# Fitting a helical minibinder to the strands of a DUF4783 domain

A β-sheet offers a binder little to reach into. On this DUF4783 domain-containing protein from Ignavibacteria, the site is made mostly of strands, where exposed aromatic rings lie among small polar side chains. A binder must cover the rings without stranding polar groups that give up their water. Every structure and binding effect described here is computed, and none has been measured.

Target sequence: MLKKILLTVLTFIFMVNTPLAQDSKDREAQKLFIKIEEGLTSGSVDKFSNYFSGRNYISLSNGTSGYFSSNQSYYVIKDYLSVFQPISFKFTNIVIDSGNPFAAGSLKFNNKGIRGTATVFVTLNFSDNEWRISQITISQY

Starting binder, 82 residues: MEEELIIEFIEELLEKLQKLFEKYEESDDFDDEKLYEDIYQIFTDIMTEFYHKSGANDKLLKEFWKRKQKIKKEVEELIKER

Backbone model:
């Protein structure tokens, strides 16, 4: 009886801890997406540039495409937003899973007086106990 | 049906990936970085089209994303074995 009770208590403790760790990790991913949303809305890459991975895939509607370091990613996105100036941005979908969270949204922009829209996807990767941006794509459909 | 749209786009994704791999098999070019860039562009284009065709529906996006990520993982493993 005592060994059975001890095993039950250990199993319960393990189960409880696992859900809490997953919930905290998911909330941190959502917080990062909110920071990215704020930055894209205001045209300020500084709002999220500290969260670039060391190597990011970036594909933009101006033809820029490839892998970039965190420093390169900063300037690539900054330059894009200086030309494709945001009017508004909101993530329409935020999908958190155990692997690669992603968010999708519509960017309304002004490019030298011409208004347009683009679809934005952002993917995160979990590395060194924190969420990092691993992919940003901006495409005109 | 939700499943029909997902299957249609998965089939298109697989077709585009197959054509890309056939192109690279005929080449002596081992630039893995260029291959990955071409692969990611295919995924980006398909995901963007699916986003619009699904009406940005959460359930469809989640299901398509799951299947796309499985395919992406399998493709990445195939390239590493090369």
């Amino acid at each position: 009886m005592l060994k059975k009770i001890l095993l039950t208590v250990l199993t319960f403790i393990f189960m409880v801890n696992t859900p809490l760790a997953q919930d905290s990790k998911d909330r941190e991913a959502q917080k990062l997406f909110i920071k990215i949303e704020e930055g894209l809305t205001s045209g300020s890459v500084d709002k999220f540039s500290n969260y670039f991975s060391g190597r990011n895939y970036i594909s933009l509607s101006n033809g820029t495409s490839g892998y970039f370091s965190s420093n390169q990613s900063y300037y690539v996105i900054k330059d894009y937003l200086s030309v494709f100036q945001p009017i508004s941005f909101k993530f329409t979908n935020i999908v958190i899973d155990s692997g690669n969270p992603f968010a999708a949204g519509s960017l309304k922009f002004n490019n030298k007086g011409i208004r347009g829209t683009a679809t934005v996807f952002v993917t995160l990767n979990f590395s060194d106990n924190e969420w990092r941006i691993s992919q940003i794509t901006i495409s005109q459909y | 049906m939700e499943e029909e749209l997902i299957i249609e786009f998965i089939e298109e994704l697989l077709e585009k990936l197959q054509k890309l791999f056939e192109k690279y098999e005929e080449s002596d070019d081992f630039d893995d970085e260029k291959l990955y860039e071409d692969i990611y562009q295919i995924f980006t284009d398909i995901m963007t089209e699916f986003y619009h065709k699904s009406g940005a529906n959460d359930k469809l996006l989640k299901e398509f994303w799951k299947r796309k990520q499985k395919i992406k993982k399998e493709v990445e493993e195939l390239i590493k074995e090369r």

The binder meets the site through helix 2, helix 3 and the loop between them. All mutations are in the binder, and each step is made on, and compared with, the best design so far.

## Contacts from helices 2 and 3

The first step is Y36D/E37R/K53R/L61E. In helix 2, Y36 rests on target Y67, E37 lies against target G66 and Y67, and K53 grazes target Y141. In helix 3, L61 touches target N93. The variant is predicted to bind far worse and has no reliable placement on the target. Trading two packing side chains for acids while reversing a nearby charge may disturb too much, but no single cause can be assigned.

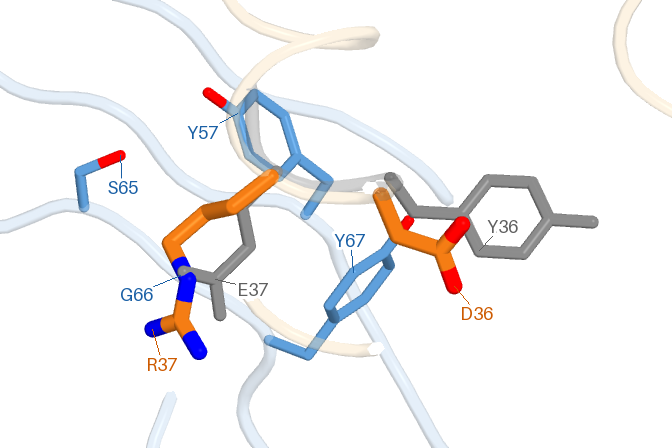
E37R and Y36D overlaid on the earlier pose near target Y57, G66 and Y67, with old side chains gray, new ones orange and target residues blue. In every panel, a dashed line is a polar contact in that particular model; the discussion ignores those that don't recur across predictions.

E33I/L61Y/K62L/W65Y again begins from the starting design. Binder E33 forms a salt bridge with target R55, while L61 and K62 touch target N93 and V95. Binder W65 lies on target F102 and T123 and hydrogen-bonds to the backbone of N100. Predicted binding is much worse, with no dependable pose. Three simultaneous changes on one face of helix 3 may spoil its fit.

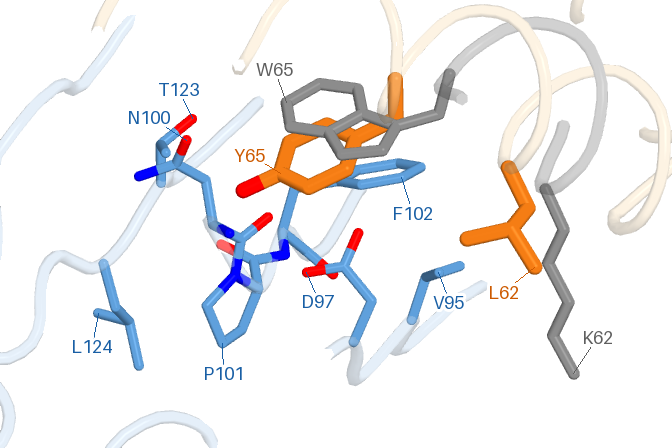
W65Y and K62L overlaid on the earlier pose near target V95, N100, F102 and T123.

## The target's tyrosine pair

Y40M replaces a helix 2 ring that sits against target Y57 and Y67. This design is predicted to bind far better and becomes the best design so far. The methionine packs on target Y57, while binder E33 loses its salt bridge and binder Y36 largely leaves target Y67. The gain therefore does not seem to come from added contacts. A slimmer, flexible side chain may let the helix settle more comfortably beside the target's rings.

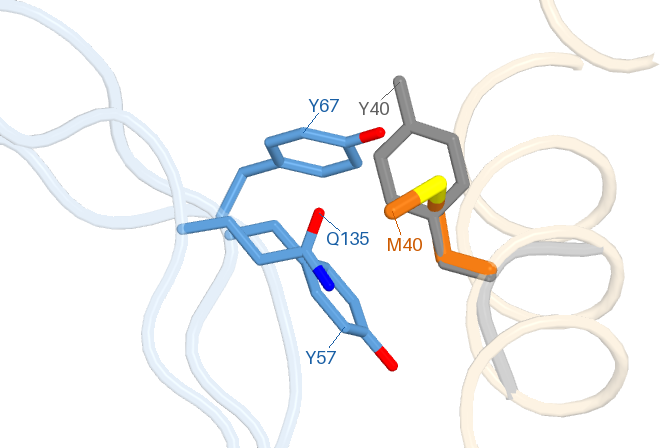
Y40M near target Y57, Y67 and Q135, with the old binder overlaid on the new pose.

## Helix 3 and the connecting loop

With M40 in place, the next step is E22K/T44V/L61Q/W65P. E22 has no lasting target contact, T44 touches target T137, L61 touches target N93, and W65 covers target N100, F102 and T123. The variant is predicted to bind much worse, and its position becomes uncertain. Proline is the likeliest culprit, since it removes a broad ring and lacks the backbone NH that a helix needs, though it is not tested alone.

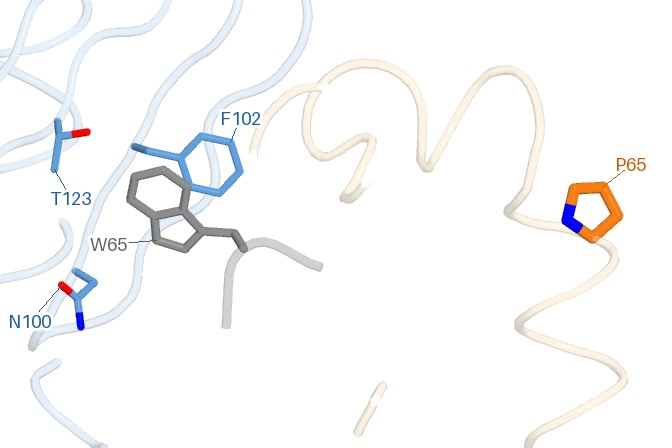
W65P overlaid on the earlier pose near target N100, F102 and T123.

N57D alters a loop residue that only brushes target N93. Predicted binding is essentially unchanged, and the mutation is not kept. The aspartate remains just as marginal, and binder W65 loses its packing against target N100 at no evident cost. This position seems indifferent to amide or acid.

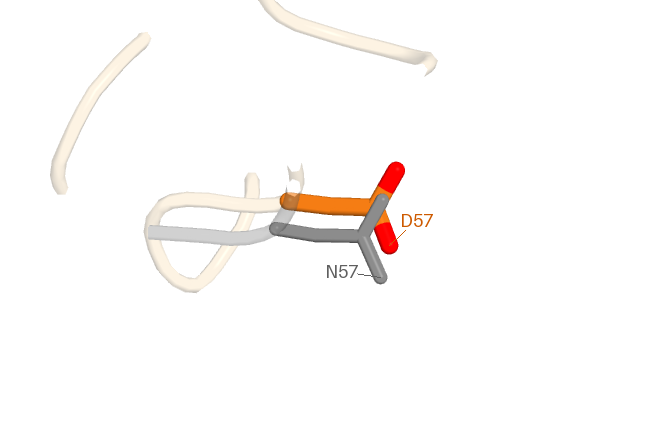
N57D, with no target residue close enough to be drawn.

## The central strands and their margins

In I10S/M47F/H52F, I10 of helix 1 barely reaches target I13, and M47 lies on target F102 and F121. Binder H52 hydrogen-bonds to target T119 and leans on Y141. The result is predicted to bind far worse, without a credible pose. Phenylalanine cannot make the histidine's hydrogen bond, and serine at position 10 may weaken the binder's own packing. Either could contribute.

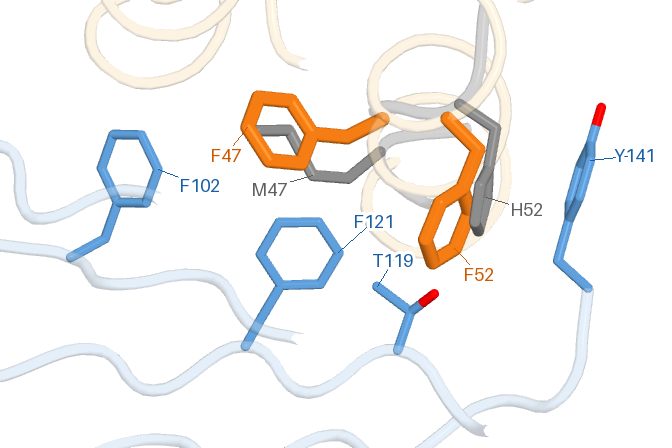
H52F and M47F overlaid on the earlier pose near target F102, T119, F121 and Y141.

K66E reverses the charge of a helix 3 residue with no persistent target contact. The design is predicted to bind about as well as before and is set aside. The glutamate does reach target S98, but a contact at the probably solvent-exposed rim appears to add little.

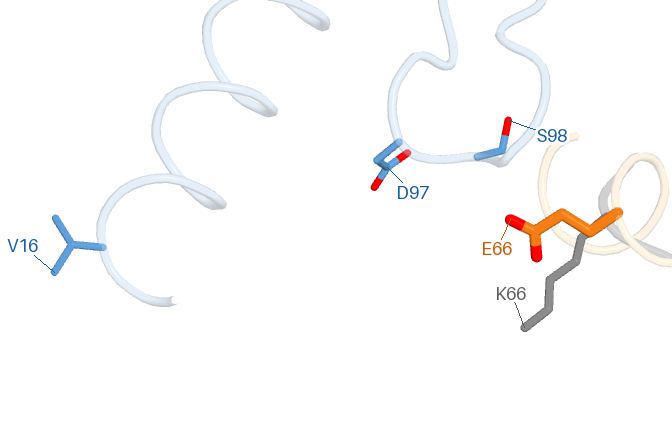
K66E near target V16, D97 and S98.

F21M/E25K/Y51S/K70Y includes one central residue: Y51 hydrogen-bonds to target T92 and packs on A104, T119 and F121. Binder E25 skims target M1 and L2, while F21 and K70 make no regular contact. Predicted binding falls sharply, and no pose is trustworthy. Serine keeps a hydroxyl but is probably too short to reach target T92 or fill the ring's space.

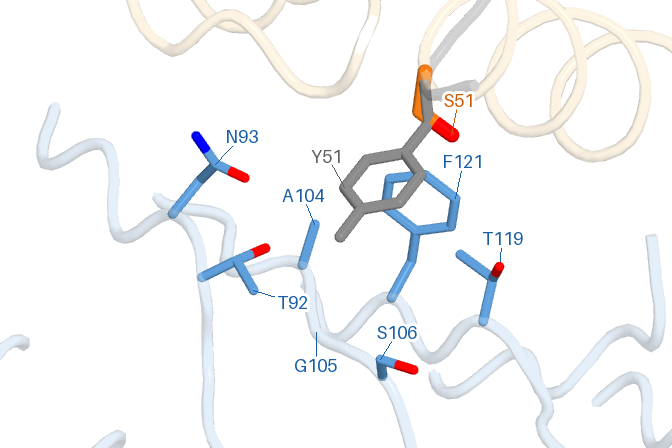
Y51S overlaid on the earlier pose near target T92, A104, T119 and F121.

E22I/E49Q/Y51L changes the same tyrosine, along with the noncontacting E22 and with E49, which rests on target Y141. This variant is also predicted to bind far worse and cannot be placed with confidence. Leucine supplies nonpolar bulk but neither a flat ring nor a hydroxyl. Together, the two replacements suggest that position 51 needs tyrosine's combination of reach, shape and polarity, although both come with other mutations.

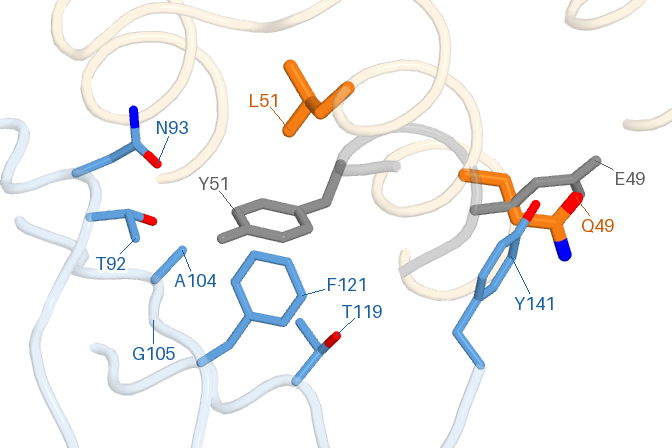
Y51L and E49Q overlaid on the earlier pose near target T92, A104, F121 and Y141.

Q18K/E22K/R67K involves binder Q18, which touches target L6, and binder E22 and R67, which have no stable contacts. There is no appreciable change in predicted binding, so the Y40M design stays. None of the lysines engages the target consistently. The contact with target L6 looks dispensable, and E22K is unlikely to explain the earlier loss in the proline variant.

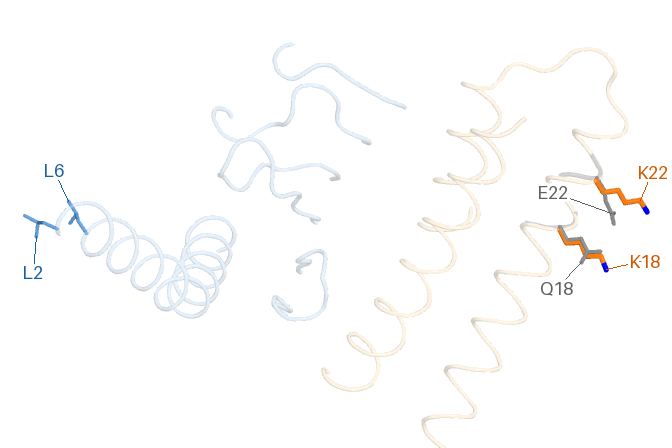
Q18K and E22K near target L2 and L6.

## Helix 2 along the sheet

E33I/Y36E/T44S/T48I runs along helix 2. At this stage E33 has no steady partner and Y36 only grazes target Y67, while T44 and T48 touch target T137 and Y141, respectively. The design is predicted to bind better, and all four mutations are carried forward.

Binder E36 now forms a salt bridge with target R55, and S44 hydrogen-bonds to target T137. Binder I48 spreads across target T119, T137, S139 and Y141, while I33 makes no lasting contact. Target F121 also exchanges its contact with binder Y51 for one with W65. Charge pairing, a well-placed hydroxyl and broader nonpolar coverage could all help, but their shares cannot be separated.

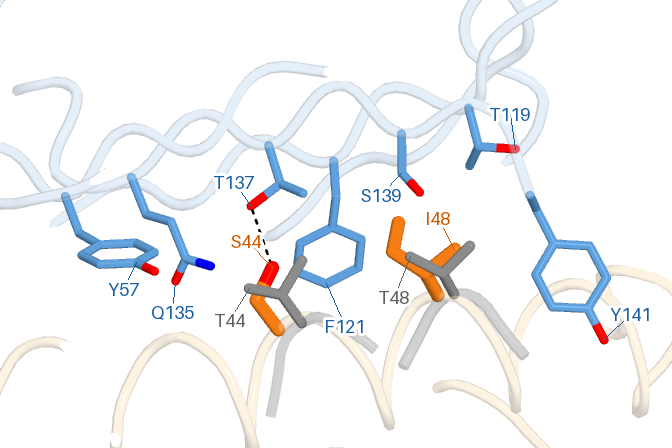
T48I and T44S near target T119, T137, S139 and Y141.

E36D/M40Q/I48V/L61M changes the partner of target R55, the methionine now touching target Y57 and Y67, and the isoleucine spanning the strands. It also replaces L61, now against target N93 and F102. This variant is predicted to bind worse. Binder D36 hydrogen-bonds to target Y67 instead of pairing with R55, and V48 gives up target T119 and T137 while gaining F121. Binder Q40 keeps both tyrosine contacts, and M61 shifts from target N93 toward F121. The shorter side chains at 36 and 48 may lack the needed reach, and glutamine may suit the rings less well than methionine.

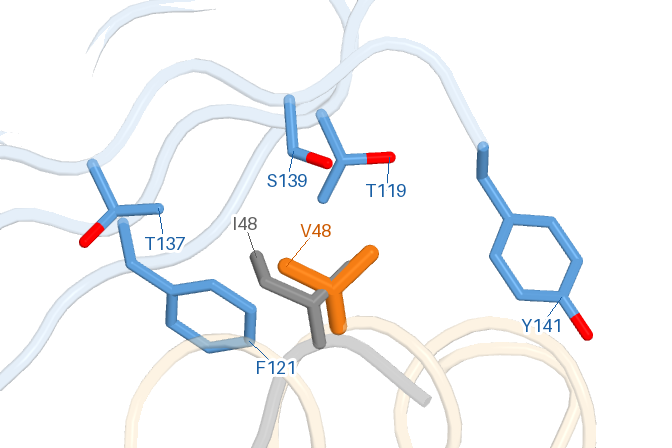
I48V near target T119, F121, T137, S139 and Y141.

## Around the target's phenylalanines

In M47I/D58G/L61E, M47 at this point packs on target F121, D58 hydrogen-bonds to target N93, and L61 lies on target N93 and F102. Predicted binding is worse, and the variant is dropped. Binder I47 still touches target F121, but G58 loses its hydrogen bond and E61 makes one to target N93 instead. That exchange may be a poor one, because glycine tends to loosen a helix and the glutamate puts a charge against target F102.

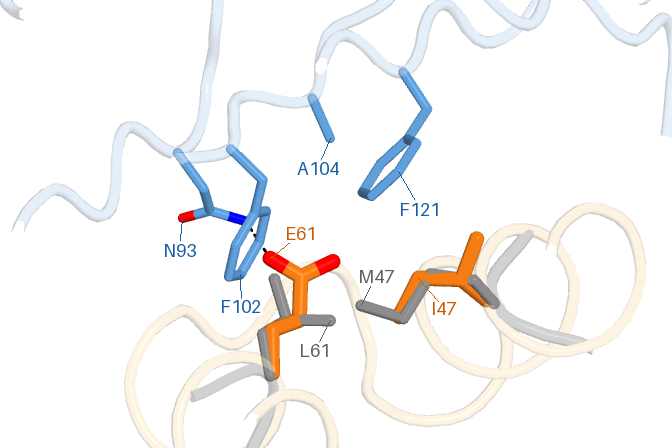
L61E and M47I near target N93, F102, A104 and F121.

K53F changes a residue that scarcely meets target Y141. The prediction is about the same, and the lysine stays. The phenylalanine barely reaches the target either, which suggests that a ring offers little unless the backbone points it toward a partner.

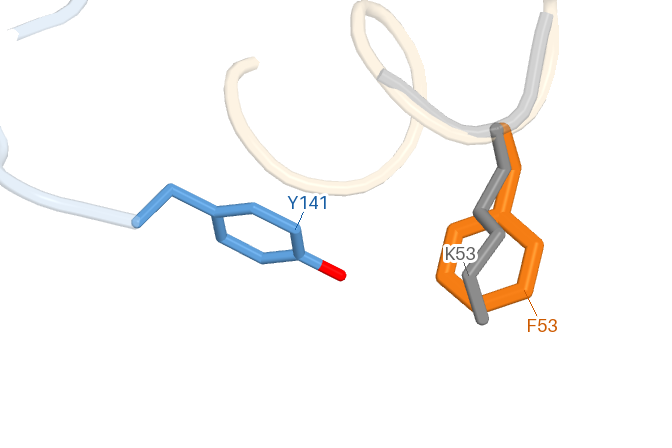
K53F beside target Y141.

L14E/M47F/W65F combines a noncontacting helix 1 position with M47, on target F121, and W65. The tryptophan covers target N100, F102, F121 and T123 and hydrogen-bonds to the N100 backbone. This design is predicted to bind better and becomes the best design so far.

Binder F47 reaches both target F102 and F121, F65 keeps the tryptophan's packing partners without its hydrogen bond, and E14 has no steady contact. The two phenylalanines may form a better-fitting aromatic cluster, though neither is tested alone. M47F also appears in the unfavorable I10S/M47F/H52F variant, so that loss probably reflects its companions or the different background.

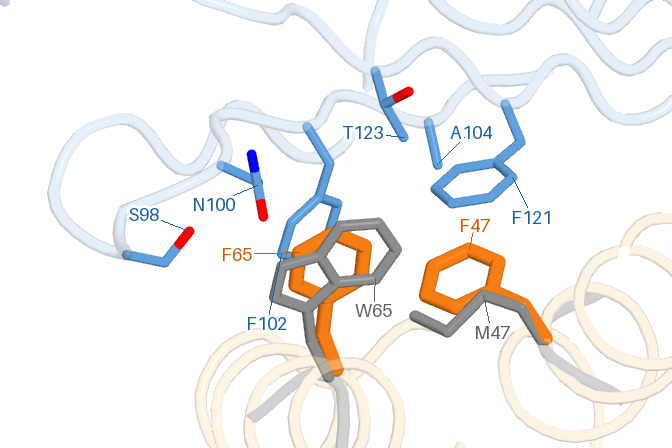
W65F and M47F near target N100, F102, F121 and T123.

E36L/L61M/F65H replaces the glutamate paired with target R55, the leucine on target N93 and F102, and the ring covering target N100, F102, F121 and T123. The variant is predicted to bind worse and is not kept. Binder L36 cannot form the salt bridge, and M61 retains only target F102. Binder H65 restores the hydrogen bond to the target N100 backbone but packs on F102 alone. Along with the preceding step, this suggests that nonpolar coverage matters more at position 65 than that bond does.

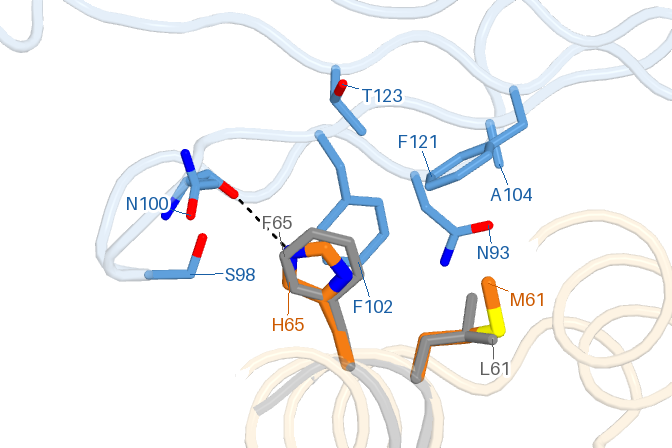
F65H and L61M near target N93, N100, F102, F121 and T123.

## The assembled interface

The overall best design carries L14E/E33I/Y36E/Y40M/T44S/M47F/T48I/W65F. It is predicted to bind far better than the starting design, and its interface is modelled with confidence.

Final sequence: MEEELIIEFIEELEEKLQKLFEKYEESDDFDDIKLEEDIMQIFSDIFIEFYHKSGANDKLLKEFFKRKQKIKKEVEELIKER

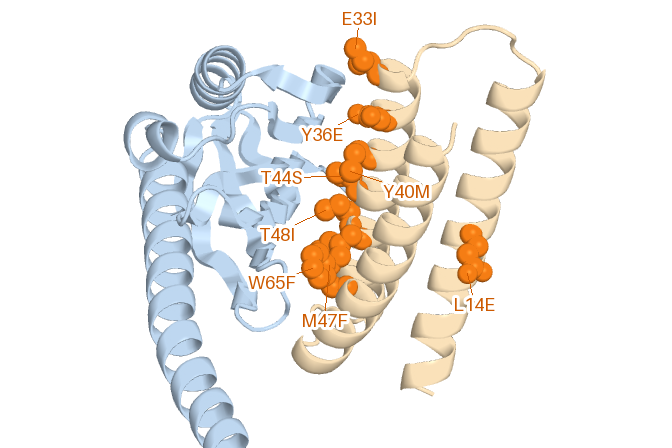
The final complex, with the target pale blue, the binder pale orange and side chains that differ from the start shown as orange spheres.

## What this target wants

The predictions favor nonpolar side chains fitted to the target's exposed rings. The clearest case, supported by a single mutation, is methionine over tyrosine at binder position 40, beside target Y57 and Y67. Combined mutations support phenylalanines at 47 and 65 against target F102 and F121, leucine at 61 beside them, and isoleucine at 48 across the strands toward target Y141.

Around this packing, the favored design has polar groups of the right length: binder E36 for target R55, S44 for target T137, Y51 for target T92, H52 for target T119 and D58 for target N93. Binder Q41, bonded to target Y57 and S59, and Q69, bonded to target N100, persist but are never varied.

The predictions disfavor variants that remove the tyrosine at 51, shorten 36 and 48, put charge at 61, or bring proline or glycine into helix 3, although each of these changes comes in a group. The substitutions tried at rim positions 53, 57 and 66 leave predicted binding about where it was.